Biochemist: Which surface of the target, bacterial biotin carboxyl carrier protein of acetyl-CoA carboxylase, does this minibinder cover?

The target sequence is MNIKEIKQLLNLIREHELAEFELERDGTRFSVKKYSKPPPHTTIMPPSIDYFSNKTNLIDQNKIETSDTKENKEDKNLHKIISPIVGTFYSSPAPDAAPYVSNDSKVTPNDTICIVEAMKVMNEIKAEVTGTIEKICVENGQAVEFGQALFLVRTNV

The starting binder is SPEFEEEEREFMELAREIFEYATEIYRRMNRGEDYERLMRLYNAVKEVNRLLMEEYEKFEARRAQ

A model of the two together, with the target as the first chain:
Amino acid sequence: MNIKEIKQLLNLIREHELAEFELERDGTRFSVKKYSKPPPHTTIMPPSIDYFSNKTNLIDQNKIETSDTKENKEDKNLHKIISPIVGTFYSSPAPDAAPYVSNDSKVTPNDTICIVEAMKVMNEIKAEVTGTIEKICVENGQAVEFGQALFLVRTNV
Amino acid sequence: SPEFEEEEREFMELAREIFEYATEIYRRMNRGEDYERLMRLYNAVKEVNRLLMEEYEKFEARRAQ
Repeated sequence: MNIKEIKQLLNLIREHELAEFELERDGTRFSVKKYSKPPPHTTIMPPSIDYFSNKTNLIDQNKIETSDTKENKEDKNLHKIISPIVGTFYSSPAPDAAPYVSNDSKVTPNDTICIVEAMKVMNEIKAEVTGTIEKICVENGQAVEFGQALFLVRTNV
Repeated sequence: SPEFEEEEREFMELAREIFEYATEIYRRMNRGEDYERLMRLYNAVKEVNRLLMEEYEKFEARRAQ
């Protein structure tokens, strides 16, 4: 499949929101399938779903570690920032520049907090929230995947 | 060469388009829109990105010759 065909596929997915498609590379066969049955219009509110799902499972799995009286209230205010692409994480705009953020840095929605480089394209990641950096989950130069957590931001200072 | 430079620019442009769309999908999921459908859409875009990376590796091999 050449780059022009890949671009056409992305455009089809975007314009028609195709949730499923089938490809066969050797036979140049591919098919697209629109998701024909949307879920009911119900408001299930799982922000940062993977993280909060793990939190729920953690509570069920780690009953032994309940010796502390600390509530989960602080965890409710932790926003997970993820990588939307596969690439290489960089904490600064250049090798000899100061990092965009560090632990305890305050951020606003339009602040650039890191770069994820893919194919020599430097993609700036914005915080998208107001808060304080609680944790930087990856190291400068580390490879990252789709959906990998990059930062935890405490949104209630 | 100008031909390789233009082809590489096409790869970079498409990678940016993928990044922007994947970011949009993730924001929609965070807003509580149709999570199951959006997760499948996100996975479709992830597959497109994999295809692009595979073609980029072939491009790099051709350029190195």

Structural biologist: Its two helices cover a largely hydrophobic surface, formed by the target's N-terminal helix, including Ile3, Ile6 and Leu10, and loops carrying Pro84, Ile85, Met119 and Phe146. All structures here are models, and every binding outcome is a prediction drawn from them.

Biochemist: What does swapping the binder's Tyr42 to Phe do?

Structural biologist: Predicted binding is improved. In the second helix, Tyr42 rests on the target's Phe146, while Phe also reaches Ile82 and Gly147 as the binder shifts. Losing the hydroxyl probably suits this nonpolar patch. Phe42 is carried forward.

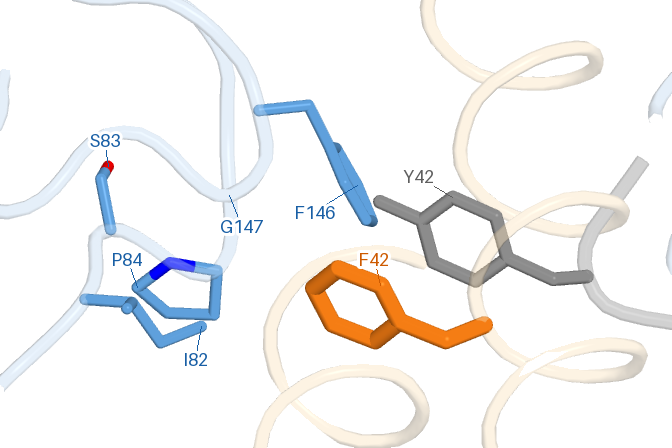
Tyr42 to Phe near the target's Ile82, Phe146 and Gly147, with the old side chain gray, the new one orange and target residues blue. Here and below, any dashes link polar atoms that lie close in one sampled model; some don't hold up in repeat predictions, and the text doesn't count them.

Biochemist: And Tyr21 to Glu, in the first helix?

Structural biologist: This mutant is predicted to bind more weakly than the best design so far. Tyr lies against the target's Arg14. Glu forms a salt bridge with it and touches Leu10, but a charge beside that leucine may cost more than the bridge returns.

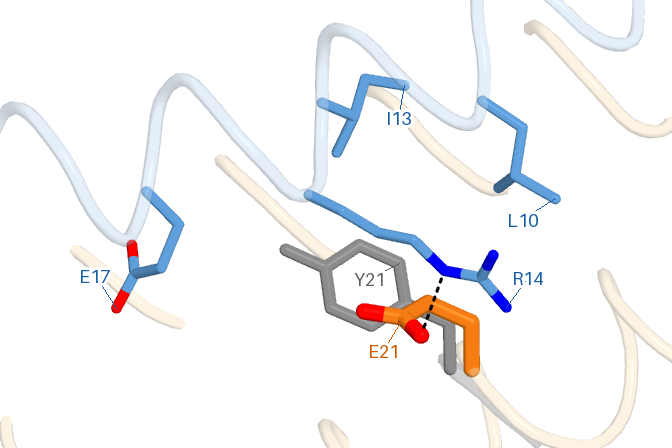
Tyr21 to Glu beside the target's Leu10 and Arg14.

Biochemist: What about Phe19 to Tyr with Val45 to Asn?

Structural biologist: The predicted effect is negative. Tyr19 keeps Phe's contacts with the target's Pro84, Ile85, Asn123 and Ile125, adding a hydrogen bond to the Glu124 backbone. Val45 sits against the target's Phe146, which polar Asn only grazes. Either swap could be responsible.

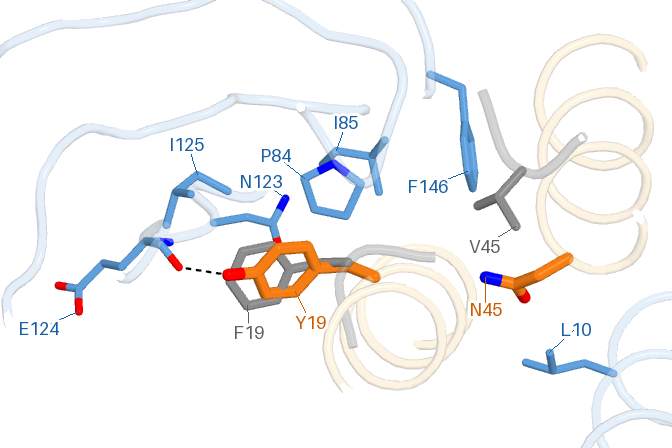
Phe19 to Tyr and Val45 to Asn, with the target's Pro84, Glu124 and Phe146.

Biochemist: How do Glu8 to Gln and Leu14 to Asn fare?

Structural biologist: Predicted binding is greatly reduced. Neutral Gln8 loses Glu's salt bridge to the target's Lys120, and Asn14 trades Leu's contact with the target's Ile6 for Ile3. Both losses plausibly matter.

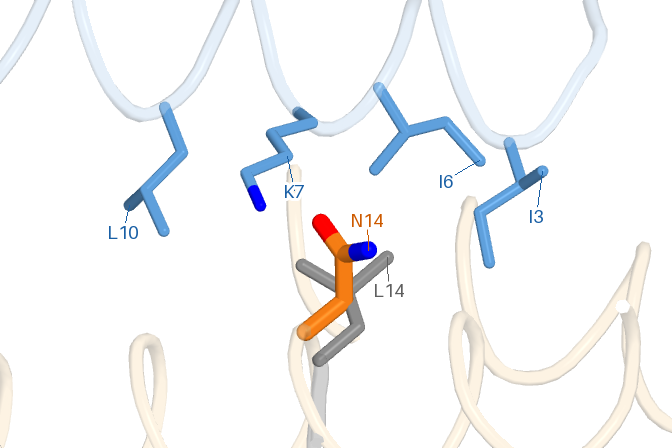
Leu14 to Asn near the target's Ile3, Ile6 and Lys7.

Biochemist: And Phe11 to Val with Ile18 to Met?

Structural biologist: The pair is predicted to be tolerated, with binding about unchanged. Val11 still meets the target's Ile3 and Met119, and Met18, like Ile, only brushes its Leu10. Staying hydrophobic may suffice here. Neither swap is kept.

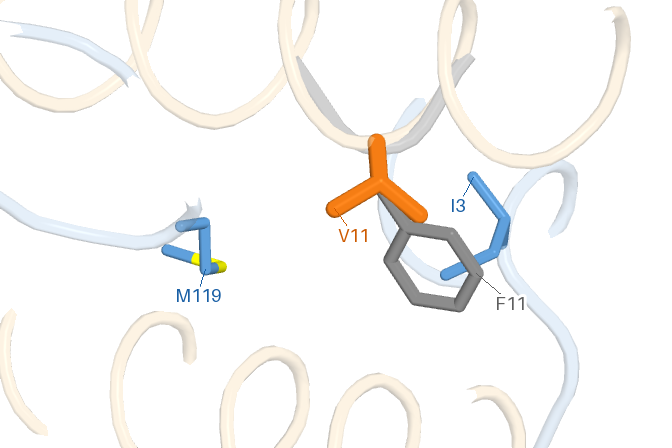
Phe11 to Val by the target's Ile3 and Met119, with the old binder laid onto the new pose.

Biochemist: What happens with Leu14 to Lys and Arg16 to Glu?

Structural biologist: The mutant is predicted to bind more weakly. Lys14 leaves the target's Ile6 and puts a positive charge near its Lys7, whose salt bridge to the binder's Glu17 disappears. Arg16 only skims the target around Met122, and Glu makes no lasting contact. Repulsion is a plausible cause, though not isolated.

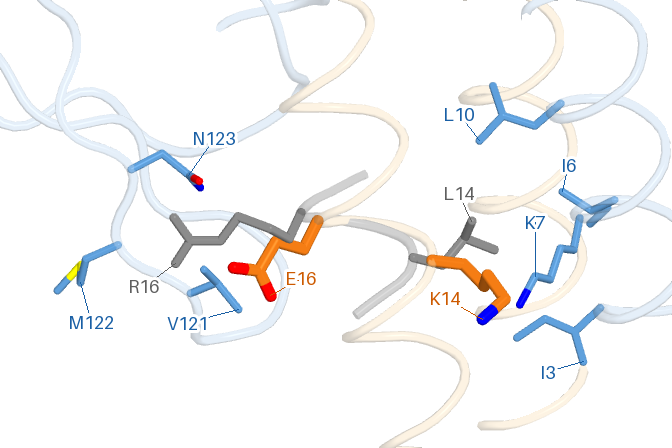
Leu14 to Lys and Arg16 to Glu, with the target's Ile6, Lys7 and Met122.

Biochemist: And Leu14 to Trp alone?

Structural biologist: It is predicted to be damaging. Trp also exchanges the target's Ile6 for Ile3, and the bridge to its Lys7 breaks again. Since Trp is uncharged and hydrophobic, Leu's shape seems to matter.

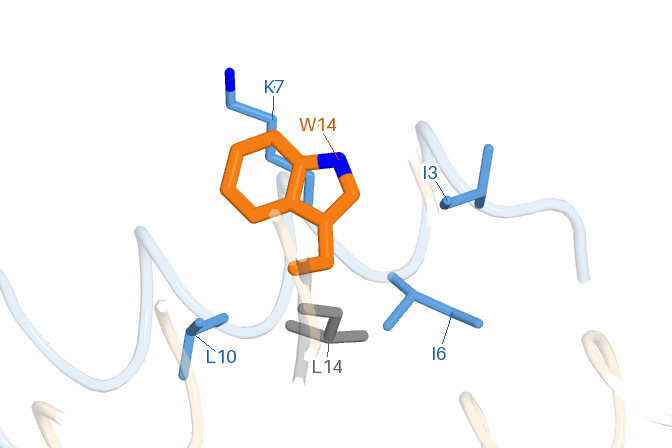
Leu14 to Trp beside the target's Ile3, Ile6 and Lys7.

Biochemist: What does Ala22 to Gly do?

Structural biologist: That mutant is predicted to bind much more tightly. Ala presses on the target's Pro84 and Phe146, whereas Gly scarcely meets Pro84. The binder shifts, bringing its Ile18 onto the target's Ile85 and its Asn49 into a hydrogen bond with the Val86 backbone. Glycine usually destabilizes helices, but removing the methyl may let this one seat better. Gly22 joins Phe42 in the best design so far.

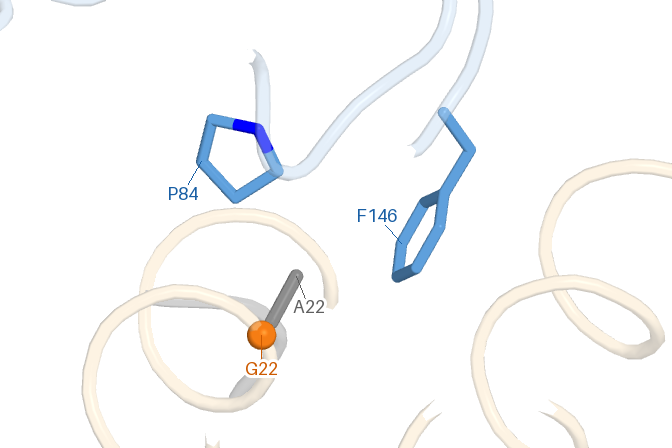
Ala22 to Gly facing the target's Pro84 and Phe146.

Biochemist: What about combining Leu14 to Lys and Phe19 to Tyr?

Structural biologist: Predicted binding is sharply reduced. Lys14 again gives up the target's Ile6 and sits near the like charge of Lys7. Tyr19 again bonds to the target's Glu124 backbone, without rescuing the pair.

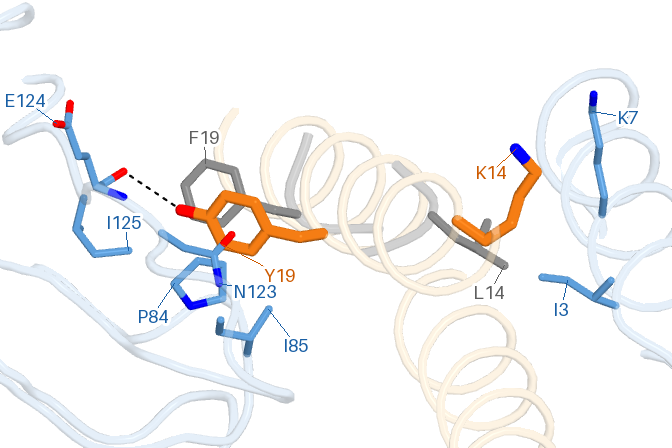
Leu14 to Lys and Phe19 to Tyr, with the target's Lys7, Pro84 and Glu124.

Biochemist: And Phe42 to Asn?

Structural biologist: The predicted effect is strongly negative. Asn keeps the target's Phe146 but loses Ile82 and Gly147. Taken with the tyrosine result, this suggests the patch prefers a large, wholly nonpolar side chain.

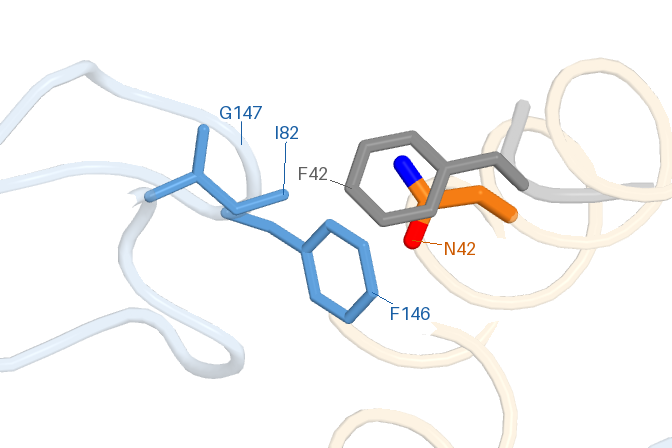
Phe42 to Asn by the target's Ile82, Phe146 and Gly147.

Biochemist: How does Asn49 to Tyr fare?

Structural biologist: It is predicted to be very damaging. Tyr still bonds to the target's Val86 backbone but trades Ile85 for Ala118, and the binder's Met53 comes away from Val86. The ring may be too bulky here.

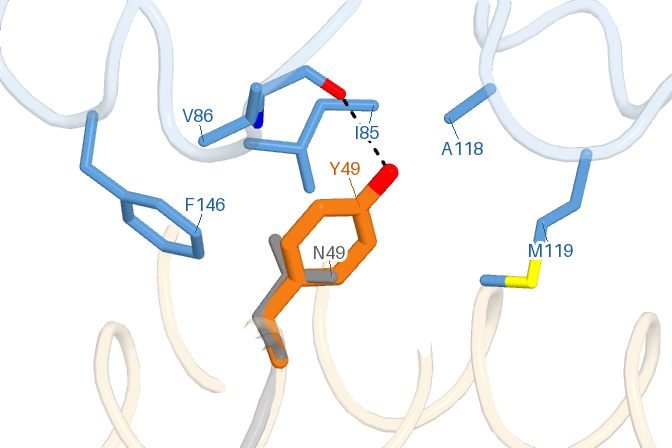
Asn49 to Tyr near the target's Ile85, Val86 and Ala118.

Biochemist: And Arg27 to Glu?

Structural biologist: Predicted binding falls steeply. Arg forms a salt bridge with the target's Glu128, and the swap sets two negative charges together, presumably turning attraction into repulsion.

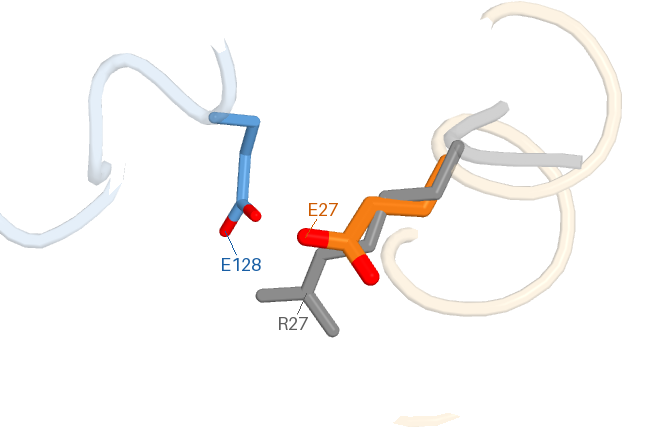
Arg27 to Glu beside the target's Glu128.

Biochemist: What about Tyr26 to Met with Leu52 to Asp?

Structural biologist: This mutant is predicted to bind far more weakly, and its placement is too uncertain to describe new contacts. Tyr26 normally bonds to the target's Lys80 backbone and covers Ile82, while Leu52 nestles against its Ile3, Ile6 and Met119. Met lacks the hydroxyl and Asp brings charge to a hydrophobic spot, so either could be costly.

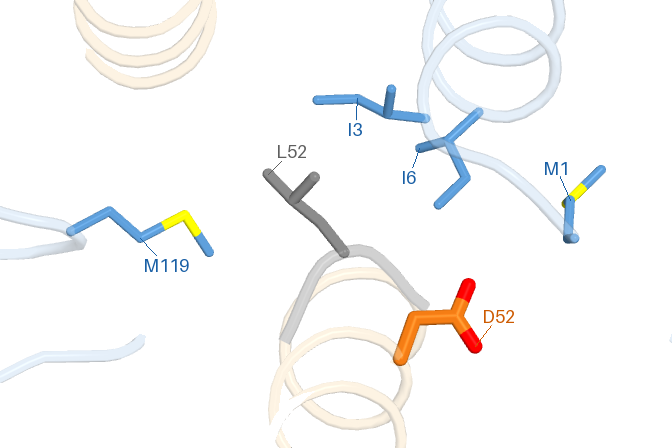
Leu52 to Asp near the target's Ile3, Ile6 and Met119, with the mutant laid onto the earlier design's pose.

Biochemist: And Leu14 to Arg with Arg27 to Phe?

Structural biologist: The predicted effect is heavily negative. Arg14 on the binder loses the target's Ile6 and brings like charge near Lys7. Phe27 touches the target's Glu128 but cannot form the salt bridge. Both may contribute.

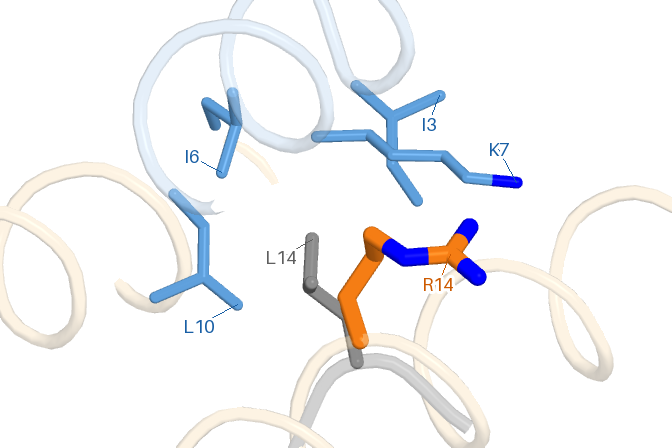
Leu14 to Arg by the target's Ile6 and Lys7.

Biochemist: What does Thr23 to Val do?

Structural biologist: Predicted binding is greatly reduced. Thr lightly touches the target's Pro84 and Glu128, while Val settles against Pro84. The binder's Phe11 and Ala15 lose the target's Met119, but the local contacts don't explain so large a drop.

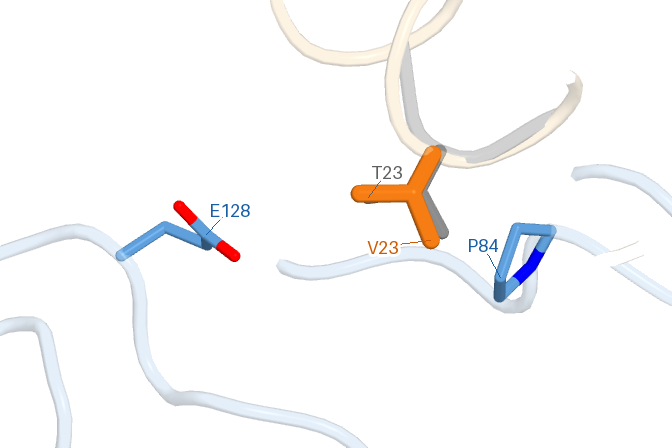
Thr23 to Val near the target's Pro84 and Glu128.

Biochemist: And Phe19 to Leu?

Structural biologist: It is predicted to bind much more weakly. Leu keeps the target's Pro84, Ile85 and Asn123 but misses Ile125, so the site probably needs the ring's reach.

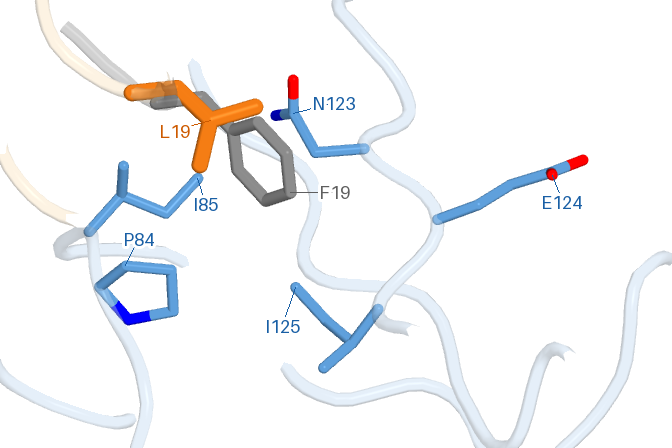
Phe19 to Leu among the target's Pro84, Ile85, Asn123 and Ile125.

Biochemist: How about Ala15 to His?

Structural biologist: That is predicted to be highly damaging. Ala touches the target's Met119, and His adds Ile85, Val121 and a hydrogen bond to Asn123. Yet the binder's Phe11 loses Met119 and its Asn49 loses the bond to Val86, suggesting that the bulk disturbs the wider fit.

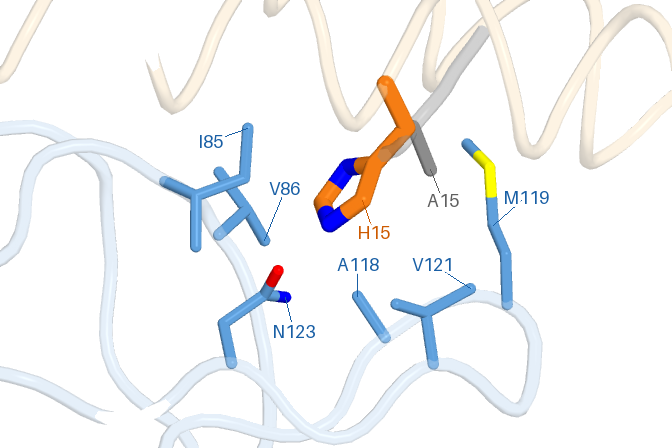
Ala15 to His by the target's Ile85, Met119, Val121 and Asn123.

Biochemist: And Met12 to Gln with Tyr21 to Val?

Structural biologist: Predicted binding is improved, and both are kept. Gln12 retains Met's contact with the target's Val121 and adds a hydrogen bond to the Met119 backbone. Val21 stays against the target's Arg14 and reaches Leu10, as Glu does, but without a charge. Neither swap can be credited alone.

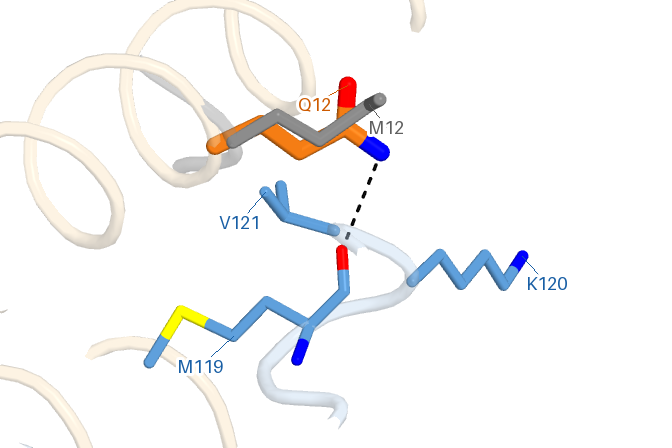
Met12 to Gln beside the target's Met119 and Val121.

Biochemist: Which design comes out best overall?

Structural biologist: The one combining Gln12, Val21, Gly22 and Phe42, which has a confidently modeled interface and is predicted to bind far more tightly than the start.

Its sequence is SPEFEEEEREFQELAREIFEVGTEIYRRMNRGEDYERLMRLFNAVKEVNRLLMEEYEKFEARRAQ

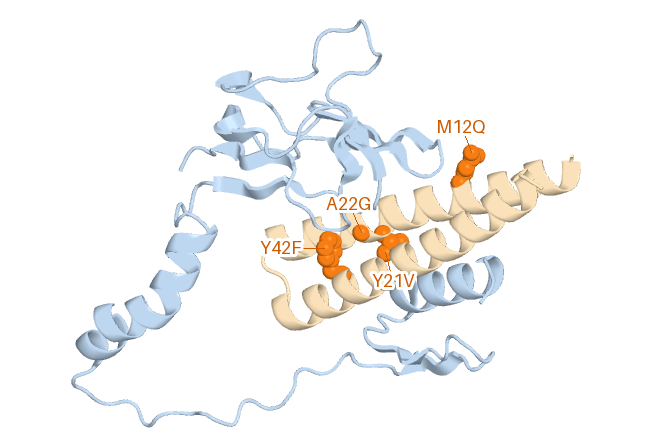
The final complex, with the target pale blue, the binder pale orange and side chains that differ from the start as orange spheres.

Biochemist: So what does this target want from a binder?

Structural biologist: The predictions favor well-fitted hydrophobic side chains: the binder's Phe42 on the target's Ile82 and Phe146, Phe19 spanning Pro84 to Ile125, and Leu14 against Ile6. On the binder, they also favor Gly22, a small Ala15, Thr23, Asn49 by the target's Val86 backbone, and Arg27 opposite the target's Glu128. Support for the binder's Glu8, Gln12, Val21, Tyr26, Val45 and Leu52 comes only from paired swaps.

They disfavor polar groups at binder position 42, bulk at 14, 15 or 49, an acid at 21, and like charges facing the target's Glu128 or, probably, Lys7. An added hydrogen bond or salt bridge does not guarantee better predicted binding, and removing a side chain can help.